Side-chain recognition between an antibody Fv and a DUF1491 protein

Target, a DUF1491 domain-containing protein from Rhodospirillales: MTEPKLKAKLFVHAAIRRCSAQAIPVVVAKRGDEDAGTILVRVYRGGGLYDIWSQARDAKGTLGWLKASGAEPVPEDRAESYVTRARDVDWDLWVLDVDSLDGTVPFIDHVIPANL

Starting antibody Fv: VH: QVQLVQSGAEVKKPGASVKVSCKGSGYTFGDYLIHWVRQAPGQRLEWIGEILVPEGWTYYNQKFKGRVTLTVDISASTAYMELSSLRSEDTAVYYCARFTILDDKHPYLDVWGQGTLVTVSS VL: DVVMTQSPLSLPVTPGEPASISCRSSQSINDEDPFTSLNWYLQKPGQSPQLLIYGISNRFSGVPDRFSGSGSGTDFTLKISRVEAEDVGVYYCMQMNLTGFTFGQGTKVEIK

Computed backbone of the complex, before any changes:
């Protein structure tokens, strides 16, 4: 039996609309696979600083979000380096660019704690 | 076969609310968005909003924000539209439609409910 | 908001003759954007809308090949190469993007 799954393109569509409803700018910096693509979010925090969020599964296998940039926003060169490596490894990756000075990303709700 | 079946016609007074249901069958309800569209007599189709079924995320046409609420009951495969503070100009046929993607590049609404007439009169 | 303007609003036709419906958008429609679509719907009398064309020129499953869509930028056209009696109803163009949907006024096609 095939497990139901939400196509990545449907999720990205709804995520962008959710940002629009809160006047949070978002663009698709890179299209990924419409069905199974994973999503990377690059959040501009102002002052040349960024958060990076990646999709991950928690210990129960539930899809959520890991803050790959760590506790503090990182400079542009570190953010760009991370995104470039992620794109090189996973050609199916979606990249969303979000402008959010306070770090709010309305479609990131299940946050997976970093161990440390 | 894929179907969307809506609740029956409603007659309401100004100031009341109406809740229209839309039951999906023949497909996995939680894999799609449901959109709501209305058509007043002699008028063009007008988009009301959408709901992402598995997450419950809503996005509304600004014209209706504050008066419309979209919800889903995944276990019943049913979406709902509630419109409050009804006015005579809200008299229309209300449709639900399934938003689909994409064995092609572009989105569309492929399956529509039969429509629900809501009449608002004193 | 994107305004969609159709012409003509009323189109009486003789069966077997071609028909052409124009749709103009107030903003350019980018058909390379996977979240944007220019669609055509037919609403037959007493029925809900049914999809004919999506993404400017793609016929939906089961739609006869006498229906074709074309256009770019702000100007789009639906053509029916030979109108049949079952083609009567109101034709709507619709744009879909990440901020919402808007429909044209409709073009009523009827047999004269």
């Amino acid at each position: 039996m095939t497990e139901p799954k939400l196509k990545a393109k449907l999720f990205v569509h709804a995520a962008i609309r959710r940002c629009s409803a809160q006047a949070i700018p978002v663009v698709v910096a890179k299209r990924g696979d419409e069905d199974a693509g994973t999503i990377l979010v690059r959040v501009y925090r102002g002052g040349g600083l960024y958060d990076i969020w990646s999709q991950a599964r928690d210990a129960k296998g539930t899809l959520g979000w890991l803050k790959a940039s760590g506790a503090e926003p990182v400079p542009e060169d570190r953010a760009e380096s991370y995104v470039t490596r992620a794109r090189d490894v996973d050609w199916d990756l979606w990249v969303l660019d979000v402008d959010s000075l306070d770090g709010t990303v309305p479609f990131i709700d299940h946050v997976i704690p970093a161990n440390l | 076969q894929v179907q969307l079946v809506q609740s029956g016609a409603e007659v309401k007074k100004p100031g009341a609310s109406v809740k229209v249901s839309c039951k999906g069958s023949g497909y996995t309800f939680g894999d799609y968005l449901i959109h709501w569209v209305r058509q007043a007599p002699g008028q063009r189709l007008e988009w009301i909003g959408e709901i992402l079924v598995p997450e419950g995320w809503t996005y509304y046409n600004q014209k209706f924000k504050g008066r419309v609420t979209l919800t889903v009951d995944i276990s019943a495969s049913t979406a709902y539209m509630e419109l409050s503070s009804l006015r005579s100009e809200d008299t229309a046929v209300y449709y639900c439609a399934r938003f689909t993607i994409l064995d092609d590049k572009h989105p569309y609404l492929d399956v529509w409910g039969q429509g629900t007439l809501v009449t608002v009169s004193s | 908001d994107v305004v969609m303007t159709q012409s003509p609003l009323s189109l009486p036709v003789t069966p077997g003759e071609p028909a052409s419906i124009s749709c103009r958008s107030s903003q350019s429609i980018n058909d390379e954007d996977p979240f944007t679509s220019l669609n055509w719907y037919l609403q037959k009398p007493g029925q809900s809308p049914q999809l004919l064309i999506y993404g400017i020129s793609n016929r939906f499953s089961g739609v006869p090949d006498r229906f074709s869509g074309s256009g770019s930028g702000t100007d789009f056209t639906l053509k029916i190469s030979r109108v049949e009696a079952e083609d009567v109803g109101v034709y709507y163009c619709m744009q879909m993007n990440l901020t919402g949907f808007t429909f044209g006024q409709g073009t009523k096609v009827e047999i004269k």

The site centred on a target helix running from K9 to A21, flanked by loop residues such as L6 and R31 and by W94 on a strand. It mixed nonpolar surface with several basic side chains. Antibody residues carry the prefix H: (heavy chain) or L: (light chain), target residues carry none, and numbering is sequential along each chain. All structures and outcomes here came from computational prediction, and none was measured in a laboratory.

1. The H:Y59W mutant was predicted to bind about as strongly as the starting design. In CDR-H2, tyrosine had rested against R17 and A21, and tryptophan kept both contacts while reaching R18. The pose shifted, bringing H:D31 and H:Y32 onto K7 but costing H:E50 its hydrogen bond to H13. Gains and losses may have cancelled, and the swap was not kept.

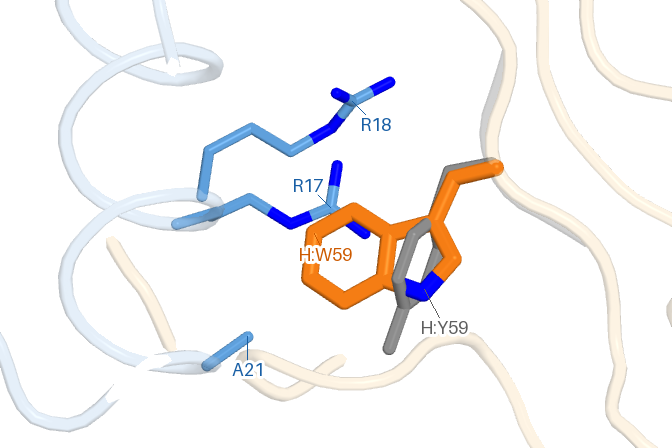
H:Y59W beside R17, R18 and A21, with the old binder laid onto the new pose, the old side chain gray, the new one orange and target residues blue. Here and below, any dashes link polar atoms that lie close in one sampled model; the text follows the consensus of the predictions, so the two can differ.

2. With H:F99T, predicted binding went down. The CDR-H3 phenylalanine had covered L10 and H13. No reliable pose emerged for the mutant, so it could only be inferred that threonine was too small to replace the ring.

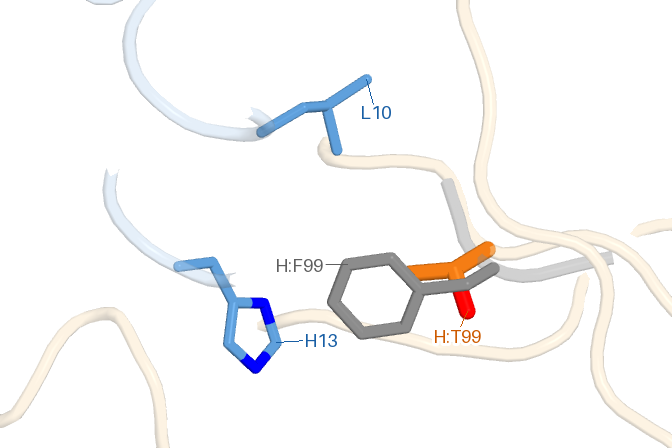
H:F99T with target residues L10 and H13.

3. What L:F101D did was boost predicted binding. This CDR-L3 phenylalanine had only grazed R17, whereas aspartate formed a salt bridge with it. A carboxylate apparently suited the positively charged arginine better than a poorly engaged ring, and the mutant became the best design so far.

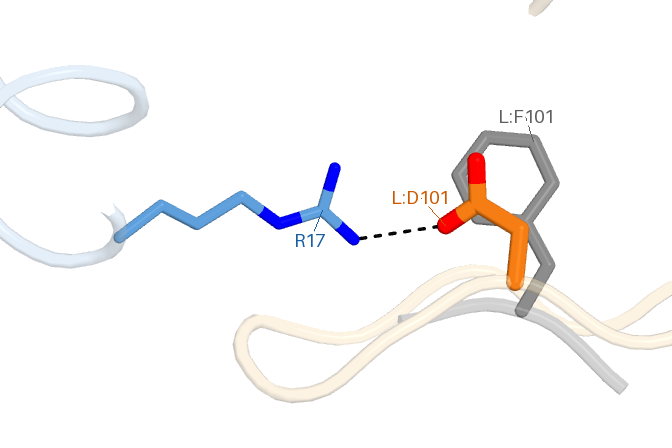
L:F101D beside target residue R17.

4. The affinity of the H:Y59M mutant was estimated to be lower than that of the best design so far. Methionine still touched R17 but gave up A21, and R17 lost its contact with H:W47 and its hydrogen bond to the L:L98 backbone. A flexible chain seemed to support this corner less well than an aromatic ring.

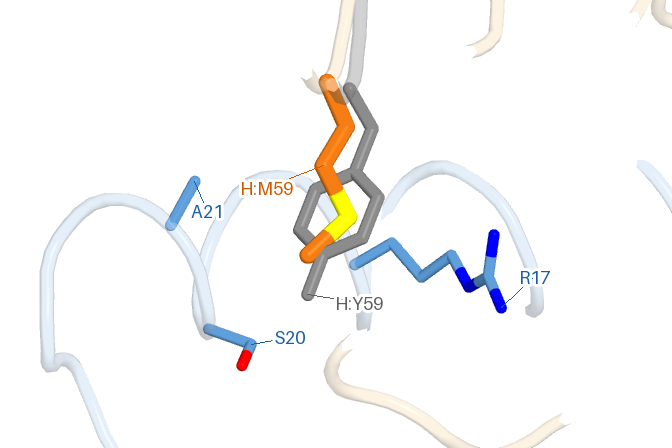
H:Y59M with target residues R17, S20 and A21.

5. For H:F99N, modelled binding deteriorated relative to the best design so far. Asparagine found no lasting partner where phenylalanine had lain on L10 and H13, and an added hydrogen bond from the L:P34 backbone to K9 did not compensate. Like threonine, it probably lacked the necessary nonpolar bulk.

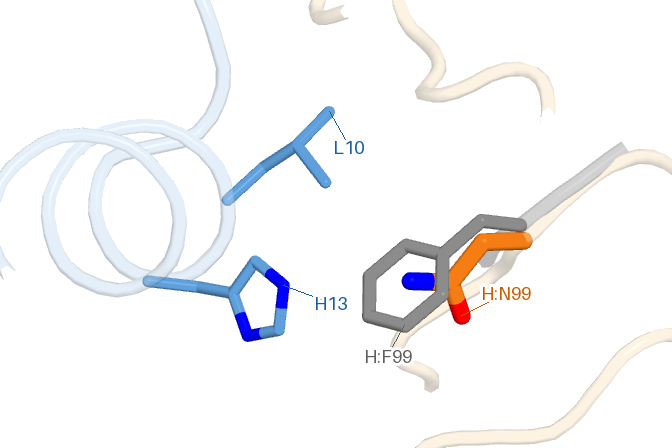
H:F99N with target residues L10 and H13.

6. The swap L:D101Y loosened the predicted hold on the target. The salt bridge to R17 gave way to a glancing contact, much like that of the original phenylalanine. Tyrosine's hydroxyl appeared to be no substitute for a negative charge.

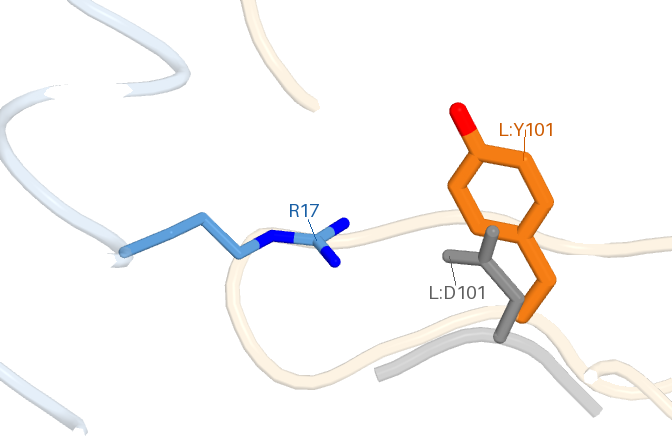
L:D101Y beside target residue R17.

7. The H:E50L mutant was predicted to bind far more weakly than the best design so far. This CDR-H2 glutamate had hydrogen-bonded to H13 and lain against R17 in a salt bridge. Leucine could supply neither polar interaction, a likely cause of the loss, although the mutant's pose was too uncertain to confirm it.

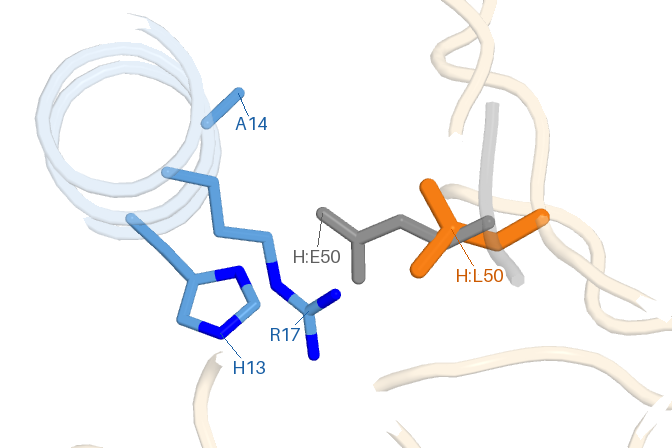
H:E50L with target residues H13, A14 and R17.

8. With H:K105L, predicted binding went up sharply. The CDR-H3 lysine had offered only a backbone hydrogen bond to K9, while leucine settled against R31, E34 and W94, and L:P34 moved from R31 to V28. Covering the tryptophan and removing a positive charge near K9 and R31 may both have helped. The swap was carried forward alongside L:F101D.

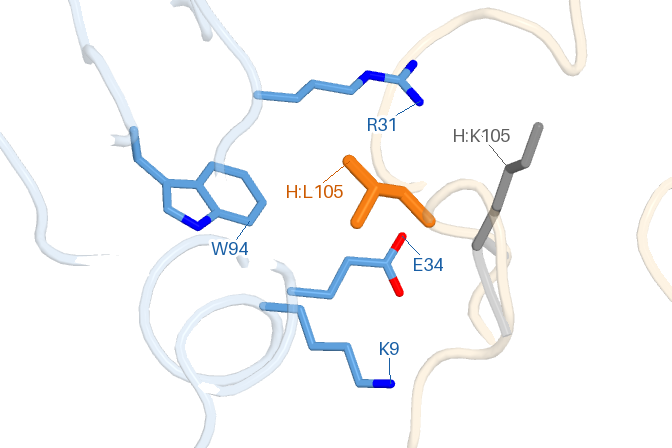
H:K105L with target residues K9, R31, E34 and W94, the old binder laid onto the new pose.

9. The effect of H:I101Q was to reduce computed binding. In CDR-H3, isoleucine had touched both K9 and L10, with a backbone hydrogen bond to K9. Glutamine still touched and hydrogen-bonded to K9 but left L10, and H:L105 came away from R31 and W94. The branched hydrocarbon may have both covered L10 and steadied the loop.

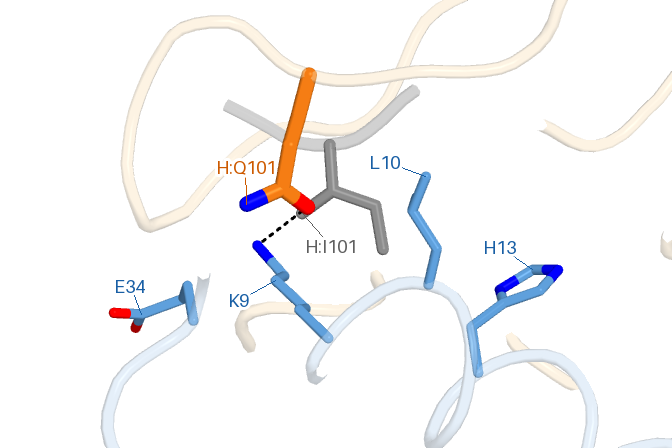
H:I101Q with target residues K9, L10, H13 and E34.

10. The estimated affinity of the H:L105W mutant was far below that of the best design so far. Tryptophan retained leucine's contacts with R31 and W94 and hydrogen-bonded to E34, while L:P34 lost V28. These contacts did not explain so large a fall, though the ring may have been too bulky for the space.

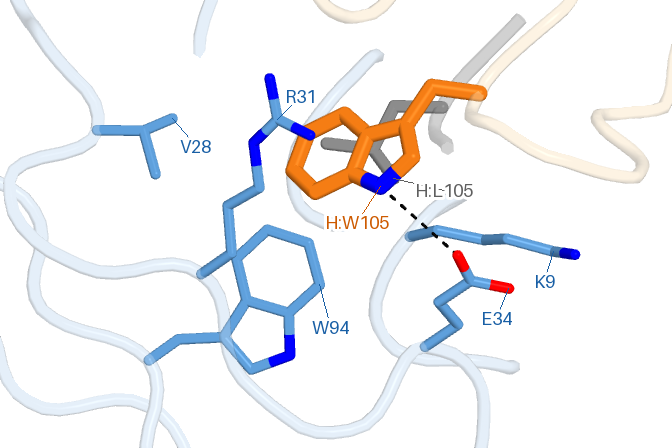
H:L105W with target residues K9, V28, R31, E34 and W94.

11. For H:L105N, predicted binding declined relative to the best design so far. Asparagine abandoned R31, E34 and W94 for the backbone hydrogen bond to K9 seen with lysine. H:I101 lost its own bond to K9, and L:P34 returned from V28 to R31. Since asparagine is roughly leucine's size, nonpolar character seemed to matter as well as fit.

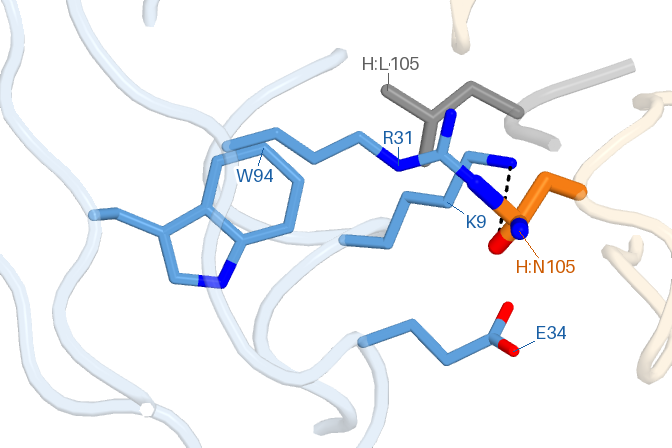
H:L105N with target residues K9, R31, E34 and W94.

12. The swap L:D101G left the modelled hold on the target much looser. Glycine lost the R17 salt bridge and made no stable contact of its own, and L:P34 again slipped from V28 to R31. Beyond removing the charge, glycine may have left a gap or made CDR-L3 more mobile.

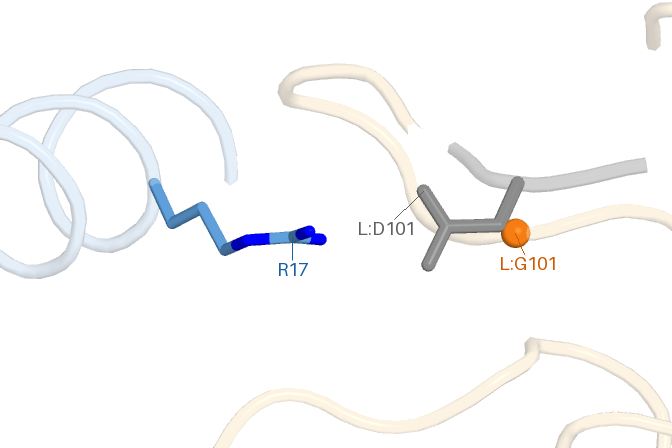
L:D101G beside target residue R17.

13. The H:Y59D mutant was expected to bind more weakly than the best design so far. Aspartate formed a salt bridge with R17, but the ring's packing against R17 and A21 disappeared, as did the contact between H:W47 and R17. With H:E50 and L:D101 already paired to that arginine, another acid was probably worth less than aromatic cover.

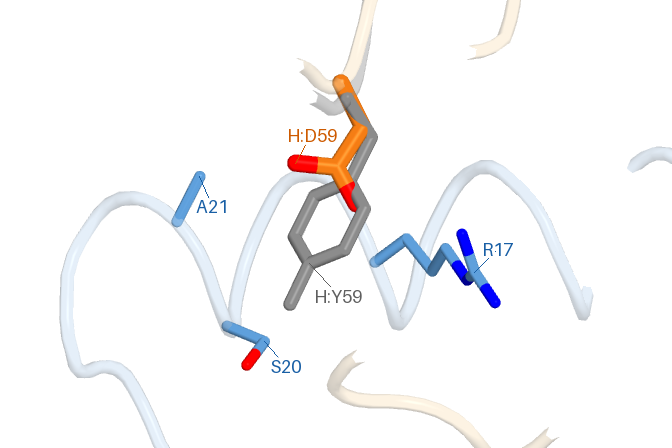
H:Y59D with target residues R17, S20 and A21.

14. With H:E55K, predicted binding rose. The CDR-H2 glutamate had sat close to D109, a like charge on a target loop, and lysine formed a salt bridge with it instead. Turning repulsion into attraction was the likely benefit, and the swap joined L:F101D and H:K105L in the best design so far.

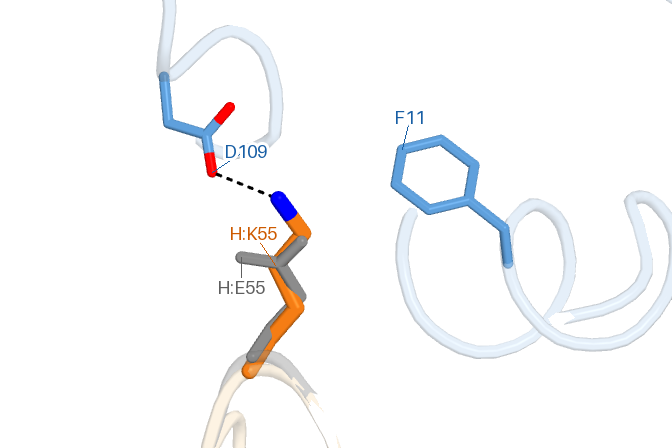
H:E55K with target residues F11 and D109.

15. What L:D101W did was weaken predicted binding. Like the other aromatic residues tried here, tryptophan merely brushed R17. New contacts elsewhere, H:Y32 against L10 and a hydrogen bond from H:Y59 to S20, apparently did not make up for losing the salt bridge and the contact between L:L98 and H13.

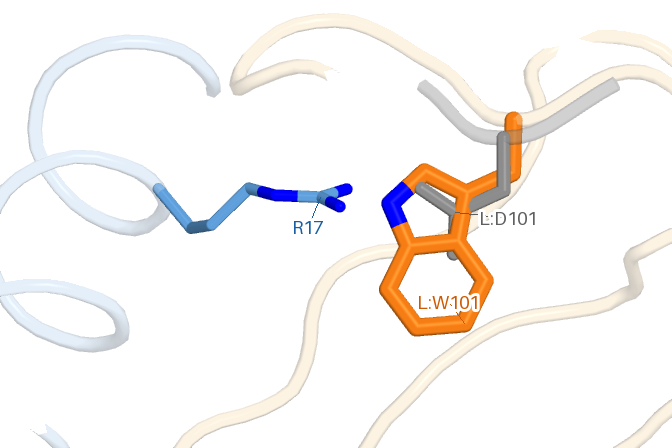
L:D101W beside target residue R17.

16. The affinity of the H:L52I mutant was estimated to be much lower than that of the best design so far. In CDR-H2, leucine had spanned L6 and A14, but isoleucine reached only A14. H:D31 also let go of K5, and H:W57 of A15. The two side chains are isomers, so branching closer to the backbone presumably disturbed a close fit.

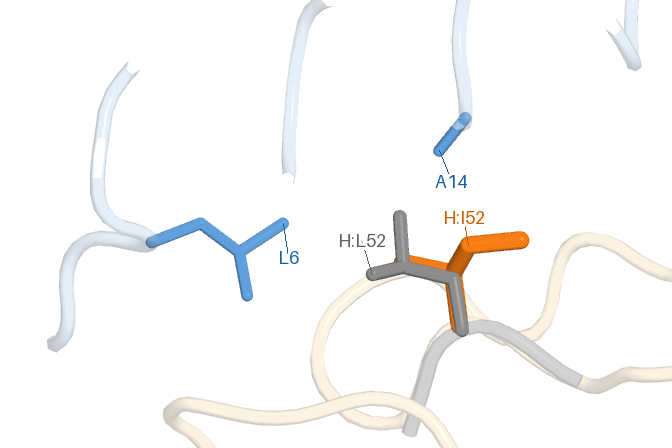
H:L52I with target residues L6 and A14.

17. For L:F35S, computed binding deteriorated greatly relative to the best design so far. The CDR-L1 ring had nestled among K9, V12, H13, I16 and W94, whereas serine reached only H13. Both serine and H:E50 gained hydrogen bonds to that histidine, but H:L105 lost W94 and the H:D104 backbone lost its bond to E34. The new polar contacts seemed a poor exchange for broad nonpolar packing.

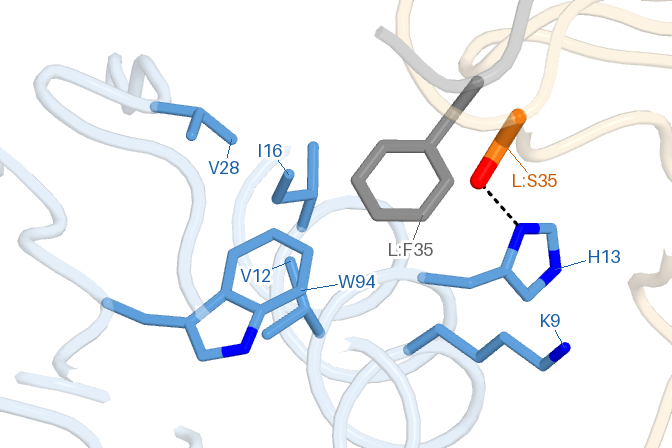
L:F35S with target residues K9, V12, H13, I16, V28 and W94.

The best design overall was mutant 14, which combined L:F101D, H:K105L and H:E55K. It was predicted to bind far better than the starting antibody, and its interface was modelled with confidence.

Final design: VH: QVQLVQSGAEVKKPGASVKVSCKGSGYTFGDYLIHWVRQAPGQRLEWIGEILVPKGWTYYNQKFKGRVTLTVDISASTAYMELSSLRSEDTAVYYCARFTILDDLHPYLDVWGQGTLVTVSS VL: DVVMTQSPLSLPVTPGEPASISCRSSQSINDEDPFTSLNWYLQKPGQSPQLLIYGISNRFSGVPDRFSGSGSGTDFTLKISRVEAEDVGVYYCMQMNLTGDTFGQGTKVEIK

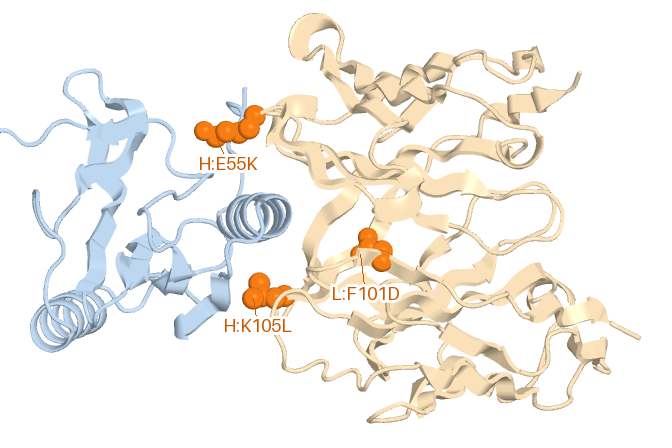
The whole final complex, with the target pale blue, the binder pale orange and the side chains that differ from the start as orange spheres.

The predictions favored a binder that covered the helix and its flanks with well-fitted nonpolar side chains. Phenylalanine served at H:99, over L10 and H13, and at L:35, between the helix and W94. Isoleucine at H:101 covered K9 and L10, leucine at H:52 bridged L6 and A14, and leucine at H:105 lay against R31, E34 and W94. At H:59, either tyrosine or tryptophan suited R17 and A21. H:W57 also made broad contact, though it was never varied.

Charge was favored at particular places: acids at H:50 and L:101 for R17, and lysine at H:55 for D109. The predictions argued against removing those acids, placing an acid beside D109, or trading nonpolar packing for a polar side chain, even one that gained a hydrogen bond or salt bridge. They also disfavored hydrophobic residues of a different shape, whether bulkier at H:105, more flexible at H:59 or differently branched at H:52.